# Stepwise substitution of a nanobody against an ACT domain-containing protein

The target was an ACT domain-containing protein from Paenibacillus.

Target sequence: MRTHVLSILLERRPQALQRVTGLLSRGNVDVERWVLGMGDEKDEWQVVLAIRADNTGLNWLIQRLDRQLEVTTVTCCDWKDPEIREWVSRVTGLPCERED

Starting nanobody, numbered sequentially along the chain: QVKLEESGGGLVQAGGSLRLSCAASGRTFRGLDMGWFRQTPGKERELVAAIFSLTGGTHYADSVKGRFTISRDNAKSTVYLQMNSLKPEDTAVYYCAALDLRNFKLYWGPGTQVTVSS

Binding was never measured here: the structures and the effects of every substitution described below were computed by a structure prediction model.

## 1. Asp33, Phe52, Leu101 and Asn103

The first step placed tyrosine at Asp33 (CDR1), leucine at Phe52 (CDR2), and tyrosine at Leu101 and aspartate at Asn103 (both CDR3). Together they were predicted to weaken binding greatly, and the starting design was kept. In that design, Asp33 lay against the target's Trp87, and Phe52 against Trp87, Arg90 and Val91. Leu101 made backbone hydrogen bonds to Ser7 and Gln46 while its side chain met Val48 and Val91; Asn103 only brushed Thr75. The model could not place the new design reliably, so no replacement contacts can be described. A bulkier, more polar tyrosine may have suited the valines near position 101 poorly, but the four effects cannot be separated.

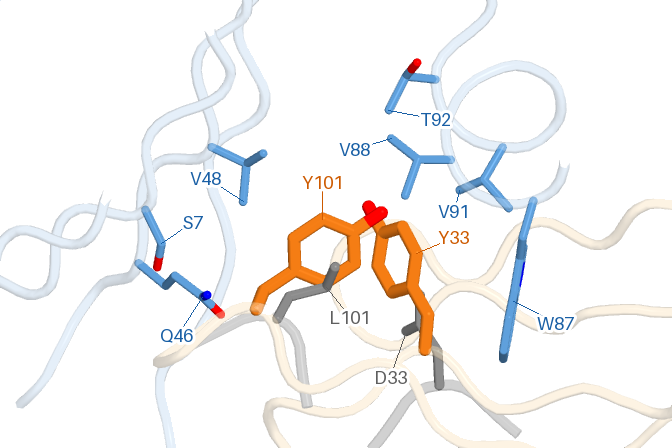
Tyrosine in place of Leu101 and of Asp33, with old side chains in gray, new ones in orange and target residues Ser7, Gln46, Val48, Trp87, Val88, Val91 and Thr92 in blue. Throughout, dashed lines are the polar contacts of just the one model drawn; the description keeps to bonds found in a majority of the models.

## 2. His59

The next step put tryptophan in place of His59 in CDR2. The calculation showed practically no change in predicted binding, and the substitution was not carried forward. His59 had rested against the target's Arg90, and Trp59 did the same. Both side chains are aromatic and can lie against arginine, which probably explains why the exchange was neutral.

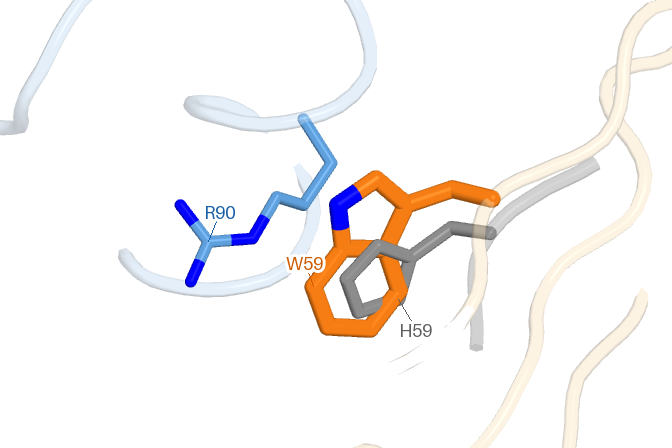
Tryptophan in place of His59, beside target residue Arg90.

## 3. Phe52

Here leucine alone replaced Phe52 in CDR2. The substitution was disfavored by the calculation, and phenylalanine stayed. Phe52 had touched the target's Trp87, Arg90 and Val91; Leu52 kept only Val91. Nearby, the binder's Leu47 gained a backbone hydrogen bond to Glu86 and a contact with Arg90, and His59 reached Val91. Against this, Leu54 lost Gln46, Leu101 lost Val91 and Phe104 lost Val88. The smaller, non-aromatic side chain probably covered less of the Trp87 and Arg90 surface in this setting.

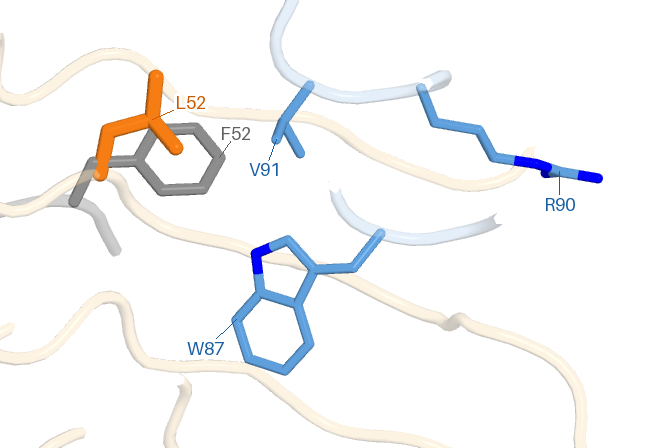
Leucine in place of Phe52, beside target residues Trp87, Arg90 and Val91.

## 4. Thr28, Thr55, Lys105 and Leu106

This step combined serine in place of Thr28 (CDR1), serine in place of Thr55 (CDR2), and arginine in place of Lys105 and alanine in place of Leu106 (both CDR3). The modelled interface deteriorated severely, and none of the four was retained. Before the change, Thr28 made slight contact with the target's Asp40, and Thr55 with Val35 and Val91, while Lys105 had no steady partner. Leu106 was the substantial contact, set against Glu83, Ile84 and Trp87. The new design had no dependable predicted placement. Alanine is probably too small to fill the space leucine held, although the other three changes cannot be excluded as causes.

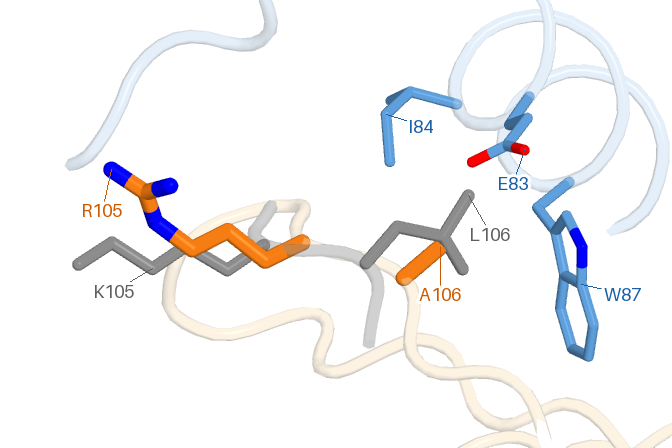
Alanine in place of Leu106 and arginine in place of Lys105, beside target residues Glu83, Ile84 and Trp87.

## 5. His59 and Leu99

Aspartate in place of His59 (CDR2) was tried together with tyrosine in place of Leu99 (CDR3). The pair was predicted to destabilize the complex strongly, so both original residues remained. His59 had lain against the target's Arg90 and Leu99 against Trp87; afterwards the model offered no trustworthy arrangement to compare. Tyrosine is larger and more polar than leucine, which may have disturbed the apolar contact with Trp87. The share due to each substitution is unknown.

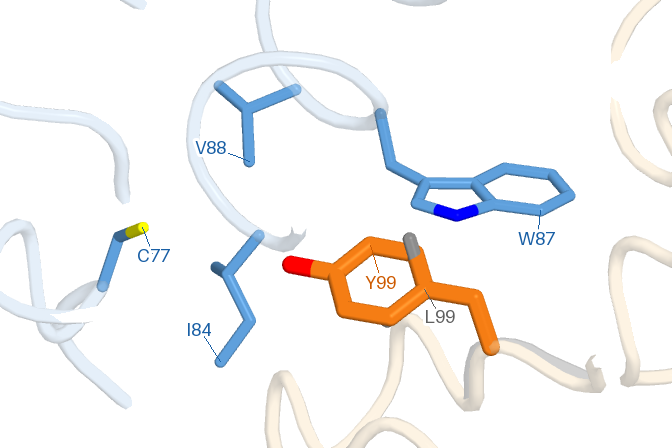
Tyrosine in place of Leu99, beside target residues Cys77, Ile84, Trp87 and Val88.

## 6. Phe52 and Leu106

Tyrosine was then placed at both Phe52 (CDR2) and Leu106 (CDR3). Predicted binding was much weaker, and the best design so far was unchanged. Tyr52 still touched the target's Val91, and its side chain formed a hydrogen bond to the backbone of Arg90, but its packing against Trp87 and Arg90 was gone. Tyr106 met Asp81 and Ile84, where Leu106 had met Glu83, Ile84 and Trp87. Elsewhere in the binder, Phe37 lost Glu83, Ala50 lost Trp87 and Phe104 lost Val88. The added polar groups probably did not repay the lost apolar contact around Trp87, though the two tyrosines were not tested apart.

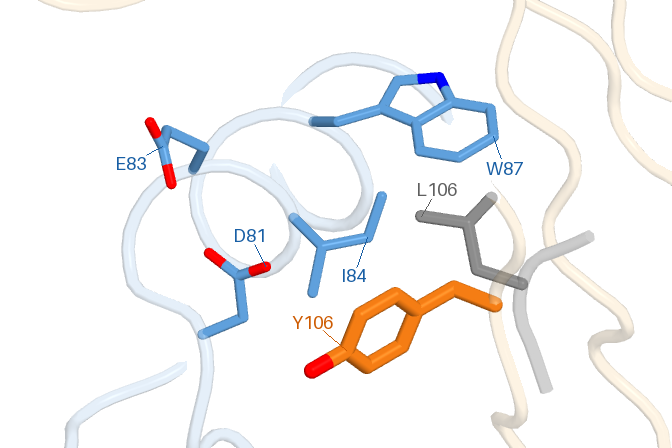
Tyrosine in place of Leu106, beside target residues Asp81, Glu83, Ile84 and Trp87.

## 7. Arg27

In this step tyrosine replaced Arg27 in CDR1. The calculation favored the substitution, and Tyr27 was carried forward in a new best design so far. Arg27 had formed a salt bridge with the target's Asp40, whereas Tyr27 made only marginal contact with it. The contacts therefore do not explain the gain. They do suggest that the charge at position 27 was dispensable, perhaps because the binder's Arg102 also paired with Asp40.

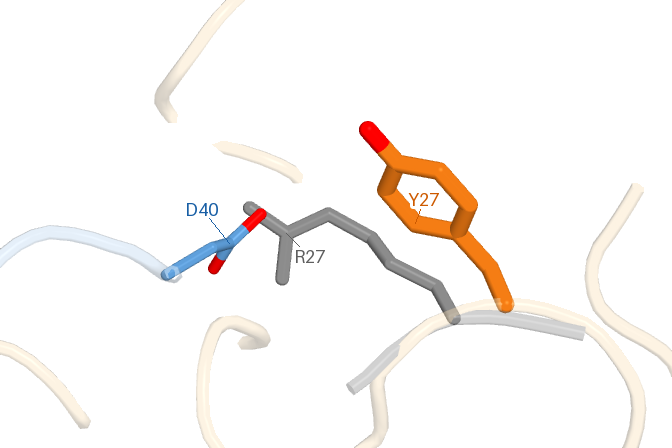
Tyrosine in place of Arg27, beside target residue Asp40.

## 8. Asp33 and Ala97

Proline was introduced at Asp33 (CDR1) and at Ala97 (CDR3). This pair was predicted to diminish binding drastically, and neither proline was kept. In the best design so far, Asp33 both hydrogen-bonded to the target's Trp87 and lay against it, and Ala97 touched the same tryptophan. No reliable pose emerged for the double substitution. Proline's side chain cannot replace aspartate's hydrogen bonding, and its rigid ring may have strained either loop; which position mattered more is unresolved.

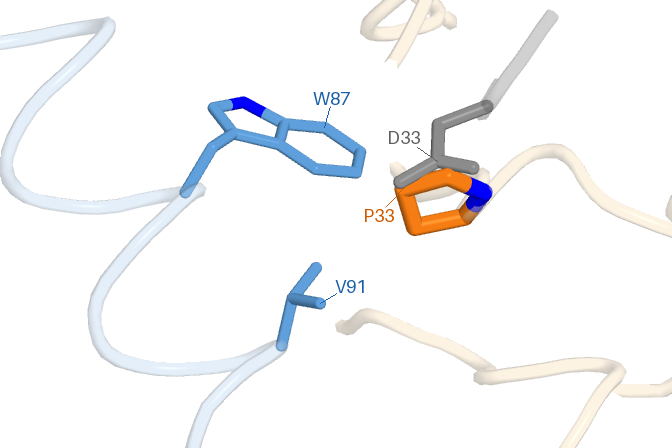
Proline in place of Asp33, beside target residues Trp87 and Val91.

## 9. Leu54

Tyrosine in place of Leu54, in CDR2, was tested alone. The complex was predicted to be heavily destabilized, and leucine was retained. Leu54 had nestled among the target's Val35, Gly37, Gln46 and Val48. Tyr54 instead touched Met38 and Gln46 and gained a hydrogen bond to Gln46, while the binder's Asp33 lost its hydrogen bond to Trp87. The larger, polar ring probably fitted poorly beside the two valines, and one new hydrogen bond did not compensate in the model.

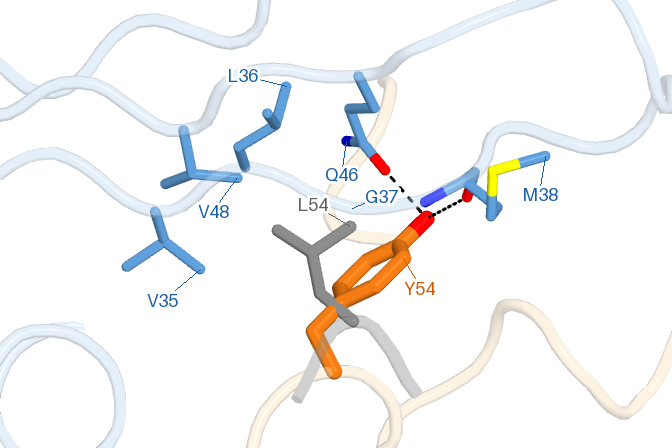
Tyrosine in place of Leu54, beside target residues Val35, Leu36, Gly37, Met38, Gln46 and Val48.

## 10. Gly31 and Leu101

This step joined lysine in place of Gly31 (CDR1) to aspartate in place of Leu101 (CDR3). The modelled interface was much poorer, and both substitutions were dropped. Lys31 made only light contact with the target's Gly39 and Asp40, little more than Gly31 had made with Asp40. Asp101 preserved the backbone hydrogen bonds to Ser7 and Gln46 and added another to Gln46, but lost Val91. Arg102 gained packing against Asp40, and Asp33 lost its hydrogen bond to Trp87. A charged side chain near Val91 is a likely part of the problem, though lysine's contribution was not isolated.

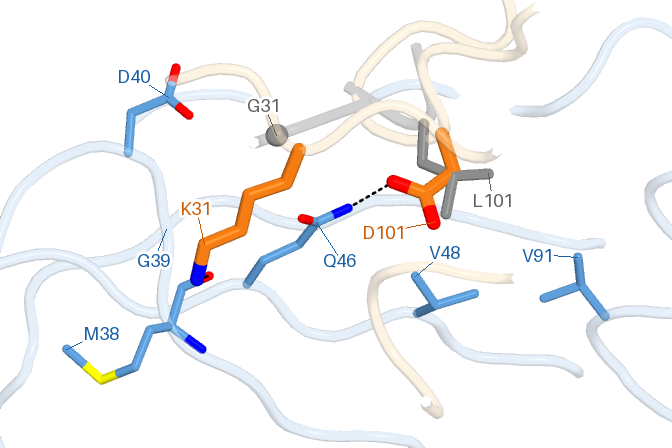
Aspartate in place of Leu101 and lysine in place of Gly31, beside target residues Met38, Gly39, Asp40, Gln46, Val48 and Val91.

## 11. Tyr27, Gly35, Leu99 and Arg102

Four substitutions came together: phenylalanine in place of Tyr27 and asparagine in place of Gly35 in CDR1, and tyrosine in place of both Leu99 and Arg102 in CDR3. Binding was predicted to fall sharply, and the best design so far stood. Tyr27 had grazed the target's Asp40 and Gly35 had grazed Trp87, while Leu99 lay against Trp87. Arg102 did more: it touched Leu9, formed a salt bridge with Asp40 and made a backbone hydrogen bond to Thr75. The changed design could not be placed with confidence. Tyrosine cannot replace arginine's positive charge opposite Asp40, a plausible but unisolated cause.

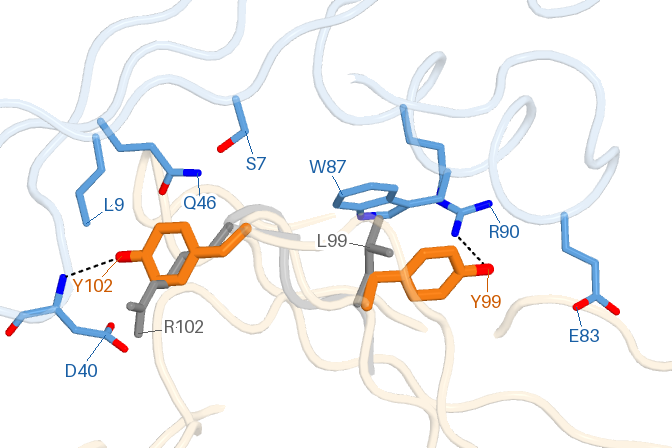
Tyrosine in place of Arg102 and of Leu99, beside target residues Ser7, Leu9, Asp40, Gln46, Glu83, Trp87 and Arg90.

## 12. Phe52

Position 52 in CDR2 was revisited with histidine in place of phenylalanine. The substitution was strongly disfavored by the calculation and was discarded. Phe52 had been touching the target's Arg90 and Val91; His52 retained Val91 alone. The binder's Leu47 took up contact with Arg90, but Asp33 lost its hydrogen bond to Trp87, Leu101 lost Val91 and Phe104 lost Val88. Histidine is smaller and more polar than phenylalanine, and was probably a weaker apolar partner here.

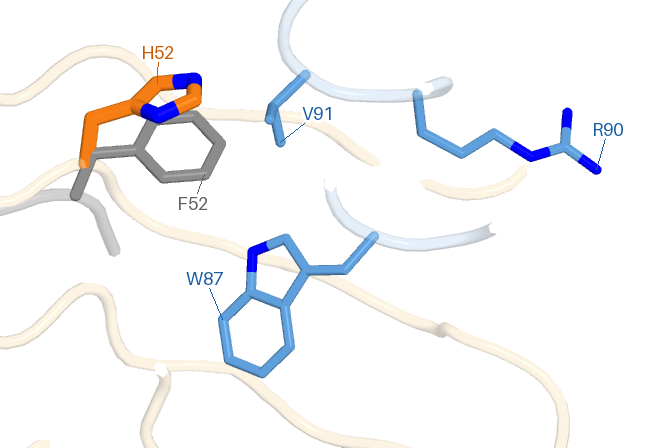
Histidine in place of Phe52, beside target residues Trp87, Arg90 and Val91.

## 13. His59, Leu99, Lys105 and Leu106

This step combined tryptophan in place of His59 (CDR2) with valine in place of Leu99, tyrosine in place of Lys105 and isoleucine in place of Leu106 (all CDR3). The set was predicted to stabilize the complex, and all four substitutions were carried forward. Trp59 kept the contact with the target's Arg90, and Val99 the one with Trp87. Tyr105 lightly touched Ile84, where Lys105 had no steady contact. Ile106 held Glu83 and Ile84 but not Trp87. The binder's Leu47 and Phe52 gained contact with Trp87 as Ala97 lost it. Keeping positions 99 and 106 apolar probably preserved the surface there, but the contacts do not show which change produced the gain.

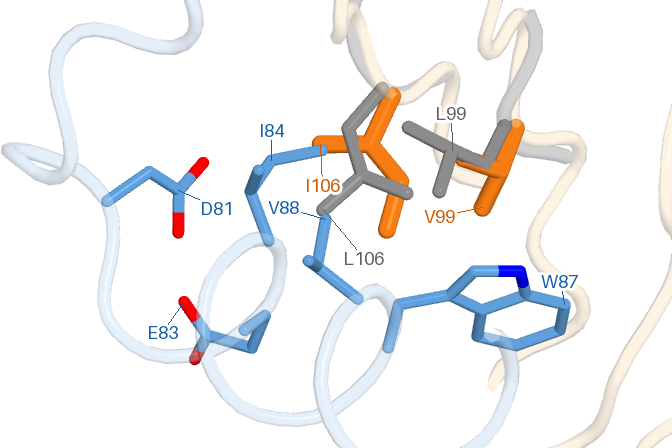
Isoleucine in place of Leu106 and valine in place of Leu99, beside target residues Asp81, Glu83, Ile84, Trp87 and Val88.

## 14. Asp33 and Phe52

Glutamate in place of Asp33 (CDR1) was paired with leucine in place of Phe52 (CDR2). Predicted binding was stronger, and both substitutions entered the best design so far. Glu33 kept the hydrogen bond to the target's Trp87 and the packing against it. Leu52 touched Trp87 and Arg90 but gave up Val91, and Leu54 lost a contact with Leu36. Glutamate preserves aspartate's negative charge, which fits the retained contacts. Leucine at 52 had been unfavorable by itself in the earlier background, so its acceptance here may depend on Glu33 or on the other accumulated changes.

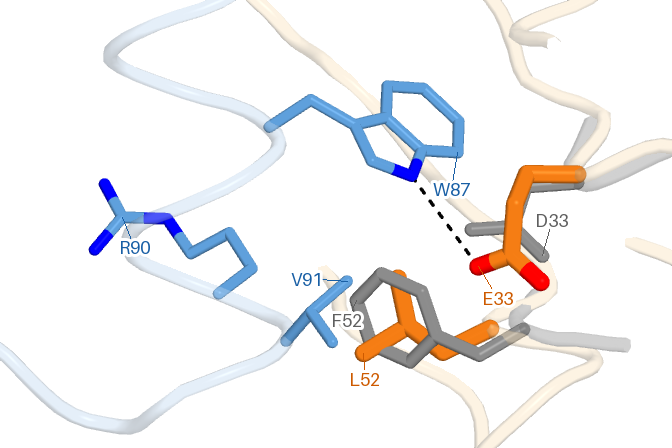
Leucine in place of Phe52 and glutamate in place of Asp33, beside target residues Trp87, Arg90 and Val91.

## 15. Leu101 and Phe104

In CDR3, phenylalanine replaced Leu101 and leucine replaced Phe104. The exchange was predicted to impair binding badly, and both original residues stayed. Leu101 had supplied backbone hydrogen bonds to the target's Ser7 and Gln46 and touched Val91. Phe104 had sat among Val5, Leu6, Ser7, Thr75, Cys76, Cys77 and Val88. The model gave no credible placement afterwards. Leucine, smaller and without an aromatic ring, probably could not cover the broad surface Phe104 had occupied, though the change at 101 may have contributed.

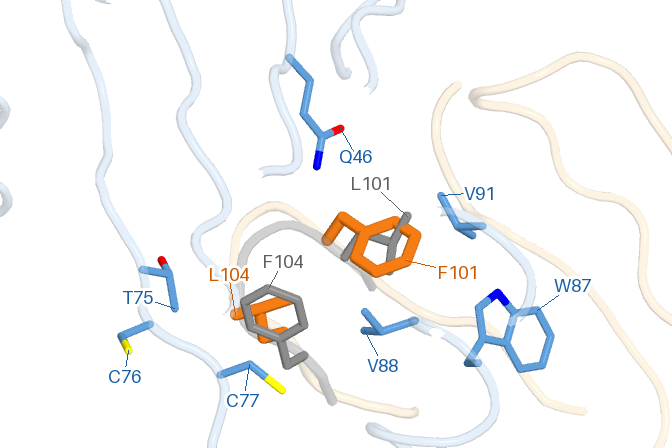
Leucine in place of Phe104 and phenylalanine in place of Leu101, beside target residues Gln46, Thr75, Cys76, Cys77, Trp87, Val88 and Val91.

## 16. Leu52

Valine was tried in place of Leu52 in CDR2. It was predicted to destabilize the complex markedly, and leucine was kept. Leu52 had rested against the target's Trp87 and Arg90; Val52 touched only Val91. Valine's shorter side chain probably could not maintain the two larger contacts.

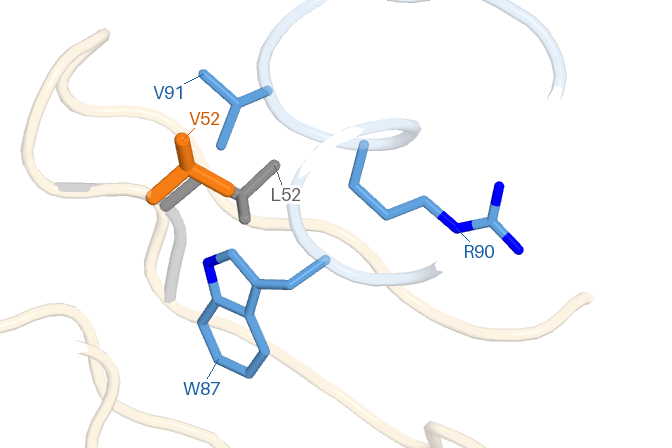
Valine in place of Leu52, beside target residues Trp87, Arg90 and Val91.

## The overall best design

The overall best was the design reached with Glu33 and Leu52, which also carried Tyr27, Trp59, Val99, Tyr105 and Ile106. Its predicted binding was much stronger than that of the starting nanobody, and its modelled interface was confident.

Final nanobody: QVKLEESGGGLVQAGGSLRLSCAASGYTFRGLEMGWFRQTPGKERELVAAILSLTGGTWYADSVKGRFTISRDNAKSTVYLQMNSLKPEDTAVYYCAAVDLRNFYIYWGPGTQVTVSS

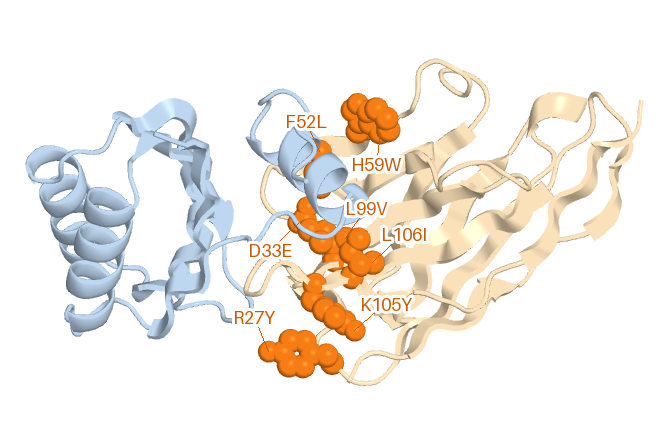
The whole final complex, with the target in pale blue, the binder in pale orange and the side chains that differ from the start as orange spheres.

## What this target wants from a binder

The predictions favored an apolar binding surface centred on the target's Trp87, flanked by a few well-placed polar contacts. Phe104 and Leu101 in CDR3 and Leu54 in CDR2 carried much of it. Tyrosine at 54 was clearly unfavorable alone. Every change at 101, and the one at 104, also failed, but always in company, so keeping leucine and phenylalanine there is a cautious choice.

Position 52 called for an apolar side chain that reached Trp87 and Arg90. Leucine served in the final background but not in the starting one, while histidine and valine each failed alone. Positions 99 and 106 appeared to prefer medium-sized apolar residues: valine and isoleucine were accepted within a favorable set, whereas tyrosine at either position, and alanine at 106, appeared only in unfavorable ones.

Among polar positions, an acidic residue at 33 kept its hydrogen bond to Trp87, and Arg102 is best preserved for its salt bridge with Asp40. Arginine at 27 was not needed, and tyrosine was favored there. An aromatic residue at 59 suited Arg90, with histidine and tryptophan nearly equivalent when compared directly.

What the predictions advise against is polar or charged side chains facing the target's valines, shortened side chains beside Trp87, and proline at 33 and 97, where the two were tested only together.